The starting design is a nanobody (VHH) that sits against the β-strands of its target, a GYD domain-containing protein from Betaproteobacteria. Every structure and binding outcome here is computed, and none is measured.

Target sequence: MMVHFDFYPKDRARIGVLEHRLESAIKRAGVGELGETEYHIDGNDGYLYMYGSDPDRMYVAVSPILKSSKLMNGAEVTKHYGSRTETTVIHQDGIR

Starting nanobody: QVQLVETGGGLVQAGGSLRLSCAASGNISGILSMGWFRQAPGKQRELVAAIYLLGRLKYADSVKGRFTISRDNTKGSVYLQMNSLKPEDTAVYYCAARVLTEGFKIVDYWGRGTQVTVSS

The predicted pose of the binder on its target:
């Protein structure tokens, strides 16, 4: 599972906190592992990578954390089902 | 491989308008996003505008309200309408495409760039 989000250098500490929460949730649910975050400074964006055999179980485990983060509001989540993908947008909790 | 060709650059007076076009060719099925970057002499390259997979738009603060990015999915083209141009908009403008490969890696492709010069 891949999450595309807006990233600015000032957000580095906030991303670190989010990464810790994501890793803990993934480990607790036993759905996979959190990969290294990819940053693209000149594009002001980044990617979170989450590796596991079941993208739907991964999404269930992490979506509450993503939806509670202002940094992830408007982020694009791509679930990989082998060669097929599905992409959706994260909306922050209580904001639609 | 993806190839990108920019057109529409040139010299224009301050307050004027230009429309940039970018045509993508090659294996375009994996394109996640397209956008425009610019680089002025002595400055780092910066994002101007992007259009993402689900149609979300992103603009640099310095161009909001003046520039509009759009996409023609039937032609594999992306456009940048630049209005109310200022001398500080002078730069080489690059089209870029971000592609997800079969190895699930992100690869960026760049056009050669087109010069935009705004005279006062």

Residues are numbered sequentially along each chain, without an antibody numbering scheme. The binder's framework meets a small helical stretch: F37 and L47 rest against target D42 and G43, and R45 forms a salt bridge with that aspartate. In CDR2, R56 and K58 both pair with target D6, Y52 lies against target H4, and L53 and L54 cover target T87. In CDR3, R98 pairs with target D45, F104 leans on target H80, and I106 rests on target Y47.

Each variant adds mutations to the template, the best binder so far, and is compared with it. Mutations carry forward only when a variant becomes the template.

## Variant 1

With L53->N + R56->T, the binder is expected to bind far less tightly. It cannot be placed reliably on the target, so only the old contacts offer clues. Threonine cannot reproduce the salt bridge to target D6, and asparagine offers less nonpolar surface to target T87. Either loss could matter.

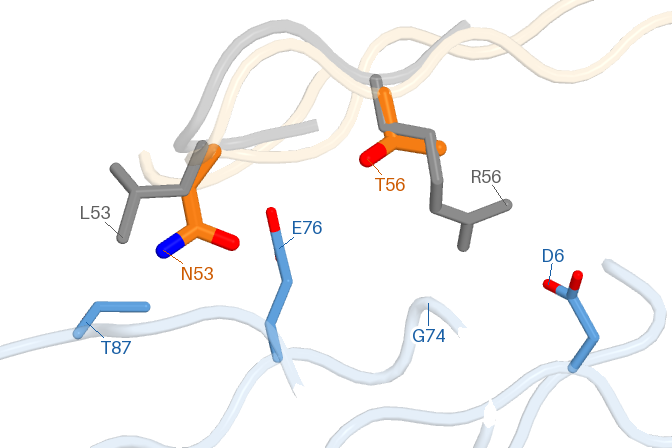
L53->N + R56->T laid onto the template's pose near target D6 and T87, with old side chains gray, new ones orange and target residues blue. In every panel, a dashed line is a polar contact in that particular model; the discussion ignores those that don't recur across predictions.

## Variant 2

Under L54->Q + K58->Q, the interface is predicted to become much weaker, with no dependable bound arrangement. L54 lies across target T87 and T88, while K58 pairs with target D6 and hydrogen-bonds to the target backbone at G43 and N44. Glutamine can hydrogen-bond, but supplies neither leucine's hydrophobic tip nor lysine's charge.

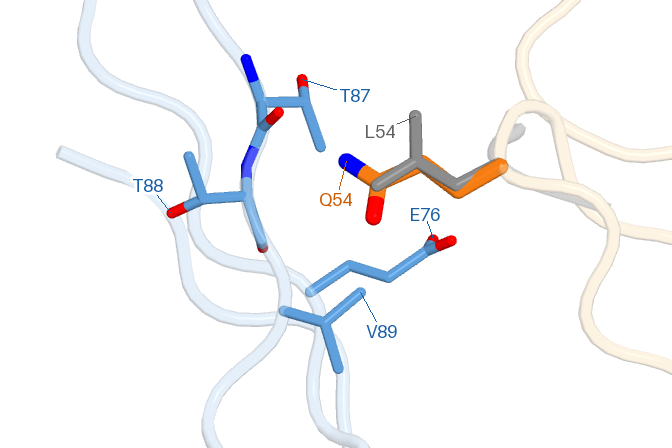
L54->Q laid onto the template's pose beside target E76, T87 and T88.

## Variant 3

Carrying L54->V + I106->N, the binder is modelled as binding far less readily, and its position is uncertain. The shorter valine may not reach target T87 and T88, and asparagine puts a polar amide where isoleucine meets the ring of target Y47.

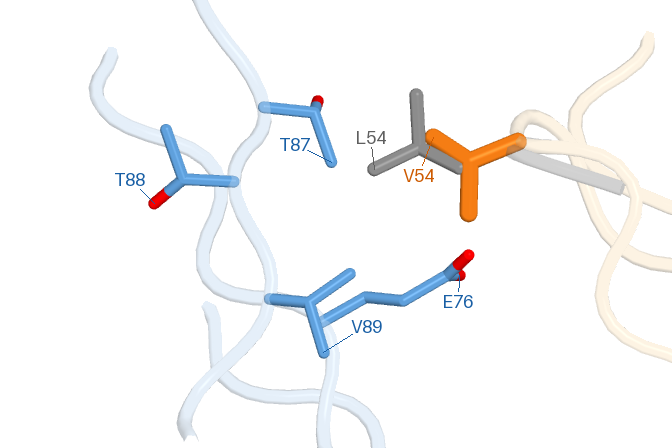
L54->V overlaid on the template's pose near target E76, T87 and T88.

## Variant 4

As a result of Y52->F + R98->S + F104->D, predicted affinity decreases sharply, and no convincing complex emerges. Phenylalanine keeps the ring that meets target H4, but serine cannot form the salt bridge to target D45, and aspartate removes an aromatic partner for target H80. Their effects cannot be separated.

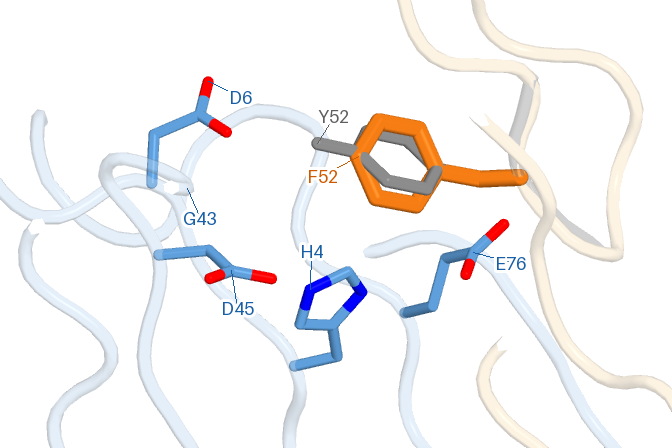
Y52->F overlaid on the template's pose near target H4, D6 and D45.

## Variant 5

R98->K + L100->M is predicted to come out far behind the template, with no reliable placement. R98 pairs with target D45 and lies against target H40 and Y47, whereas L100 only grazes target M2 and H80. Lysine keeps the charge but lacks arginine's flat guanidinium group, so shape may matter, although methionine could also be responsible.

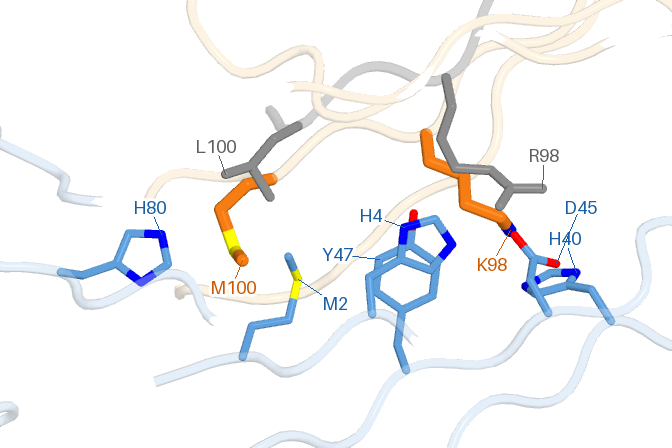
R98->K + L100->M with target M2, H40, D45, Y47 and H80.

## Variant 6

With L32->W + R56->Y + D108->S, binding is expected to be much looser, and the pose is unresolved. Binder L32 and D108 only brush the target. Tryptophan may crowd the space near target M2 and Y47, while tyrosine gives up the charge that pairs with target D6.

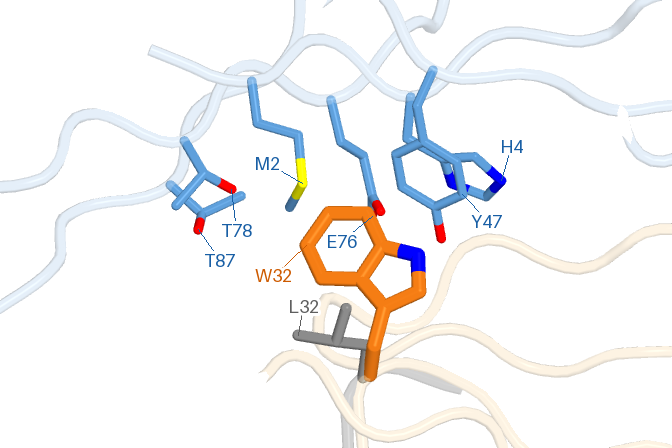
L32->W laid onto the template's pose near target M2, H4 and Y47.

## Variant 7

Under Y52->S + F104->L + I106->F, the computed interface becomes far weaker, leaving no trustworthy contacts to inspect. The rings that meet target H4 and H80 are removed, and a bulkier side chain replaces the one on target Y47. Both gaps and crowding are plausible.

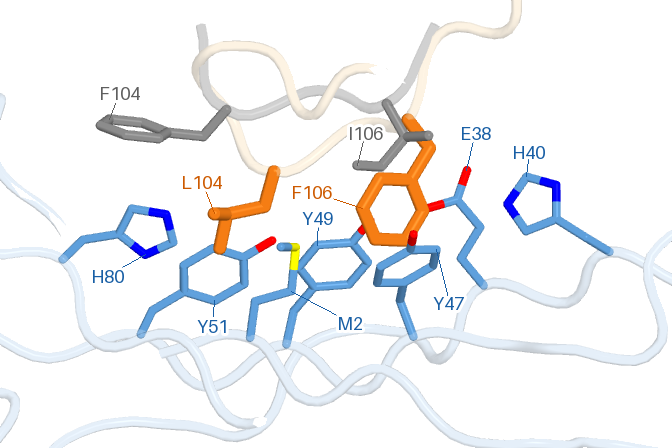
I106->F + F104->L overlaid on the template's pose near target Y47, Y49 and H80.

## Variant 8

Given Y52->K + L53->R + R56->N, the binder is predicted to engage much less readily and finds no clear pose. Positive charges replace the side chains covering target H4 and T87, while an existing partner of target D6 goes neutral. Extra positive charge alone seems insufficient, even near acidic residues.

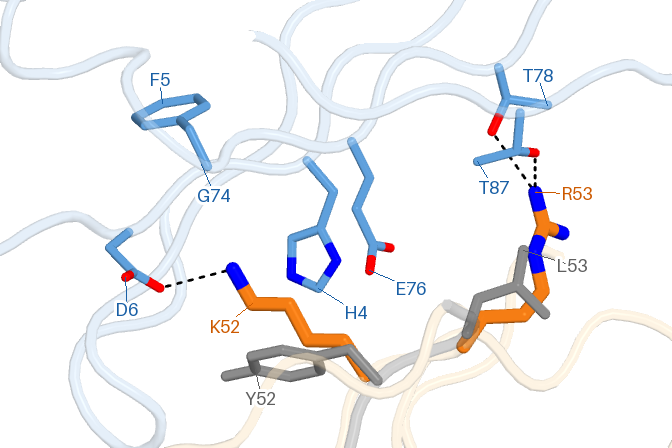
Y52->K + L53->R with target H4, D6, E76 and T87.

## Variant 9

As a result of K105->R + I106->V, predicted affinity increases greatly. K105 has no lasting contact, but R105 lies against target Y49 and hydrogen-bonds to target Y51 and the backbone of target E36. V106 keeps the contact with target Y47, adds target M2, and makes a backbone hydrogen bond to target Y49. Binder L54 also settles against target E76.

Arginine's flat, hydrogen-bonding tip suits a tyrosine-rich surface, and the smaller valine may let the loop sit closer. Both mutations enter the template.

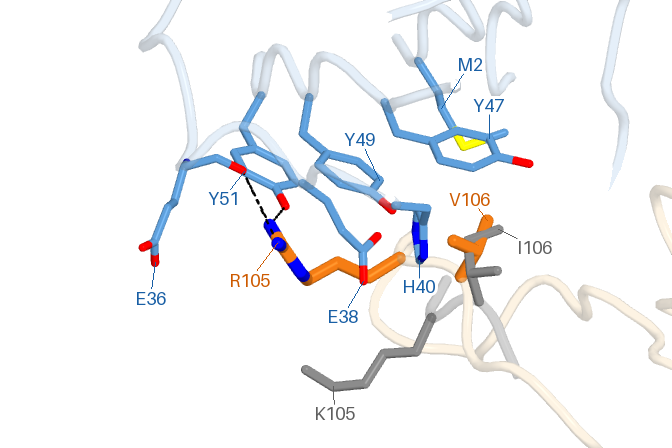
I106->V + K105->R with target M2, E36, Y47, Y49 and Y51.

## Variant 10

Y52->V + F104->L is expected to fall well behind the new template, and its placement is uncertain. Both replacements are hydrophobic, but neither offers a ring to target H4 or H80. At least one of those contacts probably depends on side-chain size or shape.

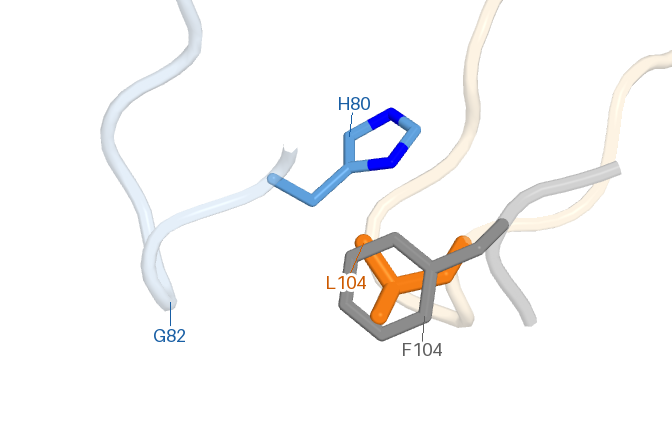
F104->L laid onto the template's pose beside target H80 and G82.

## Variant 11

With L53->Q + R105->T + V106->I, the binder is expected to bind far less tightly. Q53 gains a hydrogen bond to target T87, but T105 loses the hold on target E36, Y49 and Y51, and I106 retains only target Y47. Undoing the CDR3 gains probably outweighs the new bond.

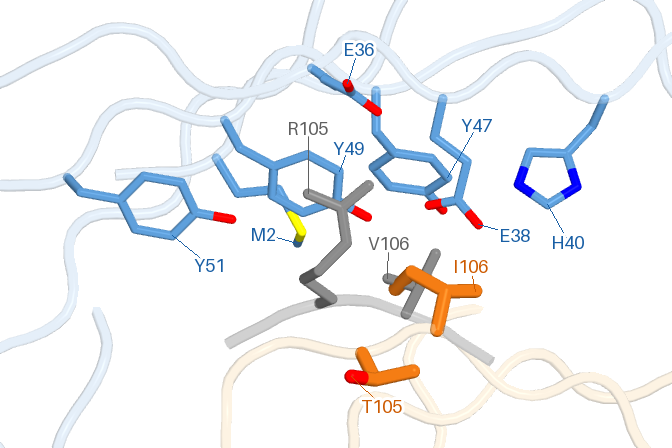
V106->I + R105->T with target M2, E36, Y47, Y49 and Y51.

## Variant 12

Under Y52->R + L53->A + R105->K, the modelled interface becomes weaker. R52 and K105 form new salt bridges to target D6 and E38, respectively, and A53 trades contact with target T87 for a backbone hydrogen bond to target E76. However, position 105 loses its hydrogen bonds to target E36 and Y51, and K58 loses its bond to target G43. Salt bridges cost energy to desolvate and may not repay these losses.

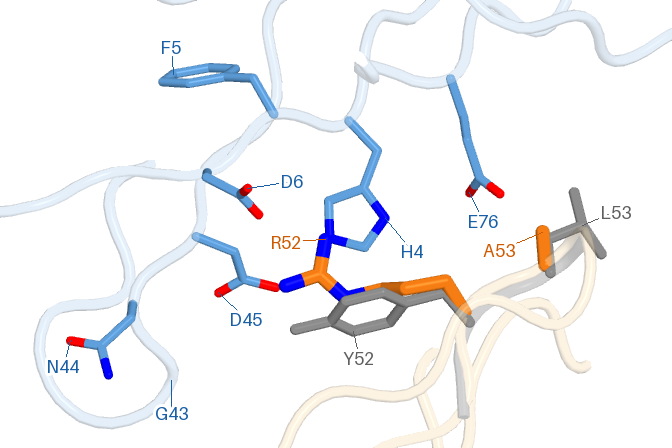
Y52->R + L53->A with target H4, D6, G43 and E76.

## Variant 13

Carrying Y52->P + L53->V + G103->Q, the binder is predicted to bind far less readily, without a settled pose. Proline removes the ring on target H4, and valine shortens the side chain on target T87. G103 only skims target Y51, but losing glycine, like adding proline, restricts the backbone and may distort a loop.

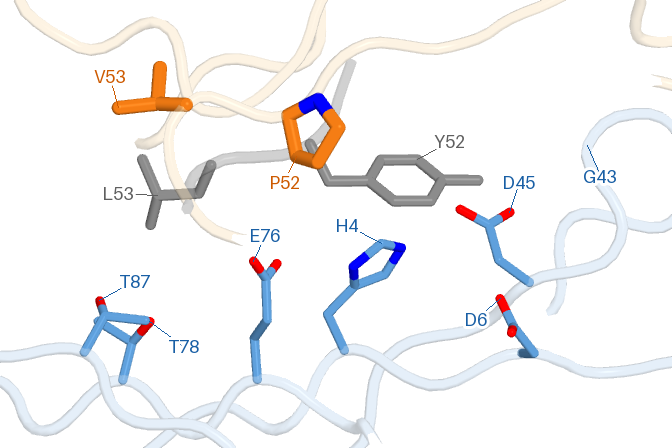
Y52->P + L53->V overlaid on the template's pose near target H4, E76 and T87.

## Variant 14

As a result of L53->A + V106->M + D108->E, computed affinity increases. M106 trades target M2 for H40, keeping the contact with target Y47 and the backbone hydrogen bond to target Y49. Binder R98 gains a hydrogen bond to target Y47. A53 leaves target T87 and only grazes target E76, while E108 stays marginal at target H40.

Flexible methionine may fit well among the target's rings, though its contribution is not isolated. All three mutations join the template.

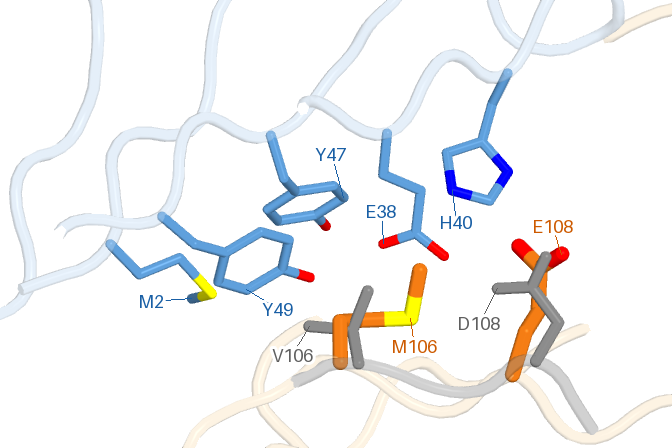
V106->M + D108->E with target M2, H40, Y47 and Y49.

## Variant 15

F104->W + E108->F is predicted to trail the template by a wide margin. W104 keeps target H80, hydrogen-bonds to it and spreads onto target Y51 and K79, while F108 presses against target H40. These added contacts do not explain the outcome, and show that a fuller interface need not be a stronger one.

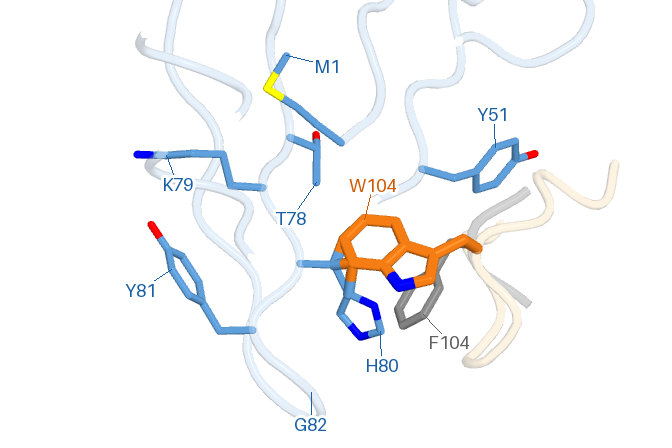
F104->W with target Y51, K79 and H80.

## Variant 16

With L32->F + F104->Y + M106->Q, much looser binding is expected, and no reliable complex forms. Glutamine puts a polar group where methionine meets target H40 and Y47. The added bulk near target M2 or the new hydroxyl near target H80 could also interfere.

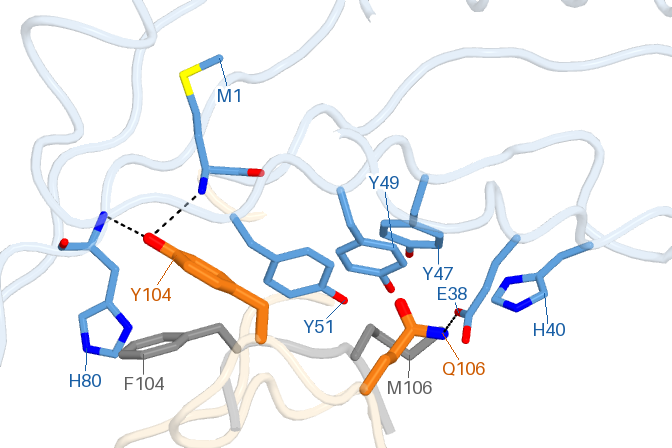
F104->Y + M106->Q with target H40, Y47, Y49 and H80.

## Variant 17

Under R98->Q + R105->Y, the interface is predicted to weaken greatly, and the binder's placement is unclear. Glutamine cannot keep the salt bridge to target D45, and tyrosine may not reproduce arginine's fit against target Y49 and Y51.

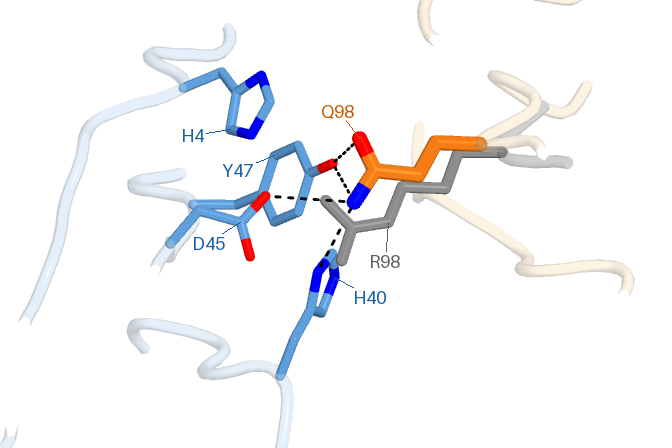
R98->Q with target H40, D45 and Y47.

## Variant 18

Given Y52->L + R98->K, the binder is modelled as binding much less readily. K98 keeps arginine's contacts with target D45 and Y47, but position 52 shifts from target H4 to E76, and binder L100 loses contact with target M2. The lost packing is a plausible cause, though lysine may carry a cost these contacts do not reveal.

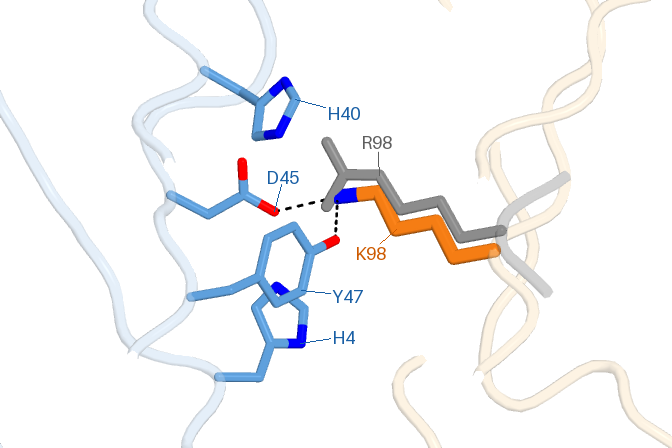
R98->K with target H4, H40, D45 and Y47.

## Variant 19

After F104->M + M106->V + E108->S, predicted affinity roughly holds, and the template stays. M104 still meets target H80, suggesting that a ring is not essential there. V106 swaps target H40 for M2 and keeps target Y47 and Y49. S108 has no lasting contact, and binder R98 loses its packing against target Y47, with little net effect.

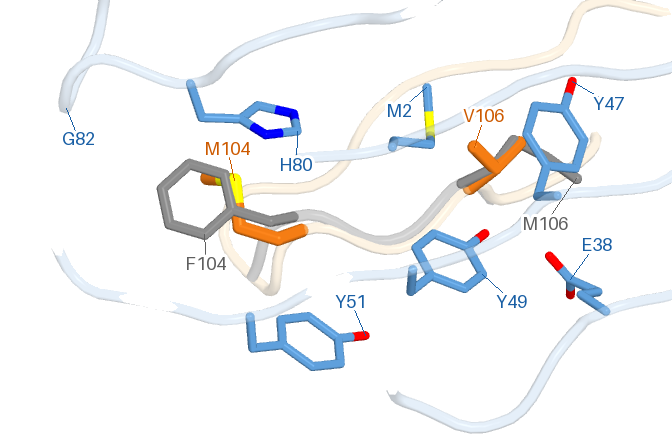
M106->V + F104->M with target M2, Y47, Y49 and H80.

## What the target wants

The best design is variant 14, which differs from the start by L53->A + K105->R + I106->M + D108->E. It is predicted to bind far better than the starting nanobody, and its interface is modelled with confidence.

Final sequence: QVQLVETGGGLVQAGGSLRLSCAASGNISGILSMGWFRQAPGKQRELVAAIYALGRLKYADSVKGRFTISRDNTKGSVYLQMNSLKPEDTAVYYCAARVLTEGFRMVEYWGRGTQVTVSS

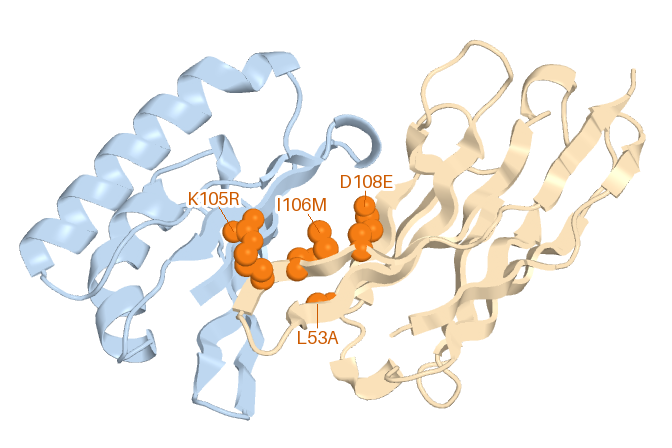
The whole final complex, with the target pale blue, the binder pale orange and side chains that differ from the start as orange spheres.

The predictions favor positive side chains placed precisely against the target's aspartates: binder R45 at D42, R56 and K58 at D6, and R98 at D45. Around these they favor close packing, with binder F37 and L47 at target D42 and G43, Y52 on target H4, L54 across target E76, T87 and T88, and L100 on target M2 and H80. The framework contacts persist but are never varied.

The largest predicted gain comes where CDR3 meets target Y47, Y49 and Y51. Arginine is favored at binder position 105, beside a hydrophobic valine or methionine at 106 with a backbone hydrogen bond to target Y49. Position 104 suits phenylalanine, or possibly methionine, against target H80. Binder positions 53 and 108 appear less central, accommodating alanine and a polar or acidic residue, respectively.

The predictions disfavor variants that remove the charged anchors, replace binder Y52 or R98, put polar side chains at 54 or 106, or add bulk at 104 and 108 together. Because every variant combines mutations, these preferences are inferred from groups of changes rather than established one residue at a time.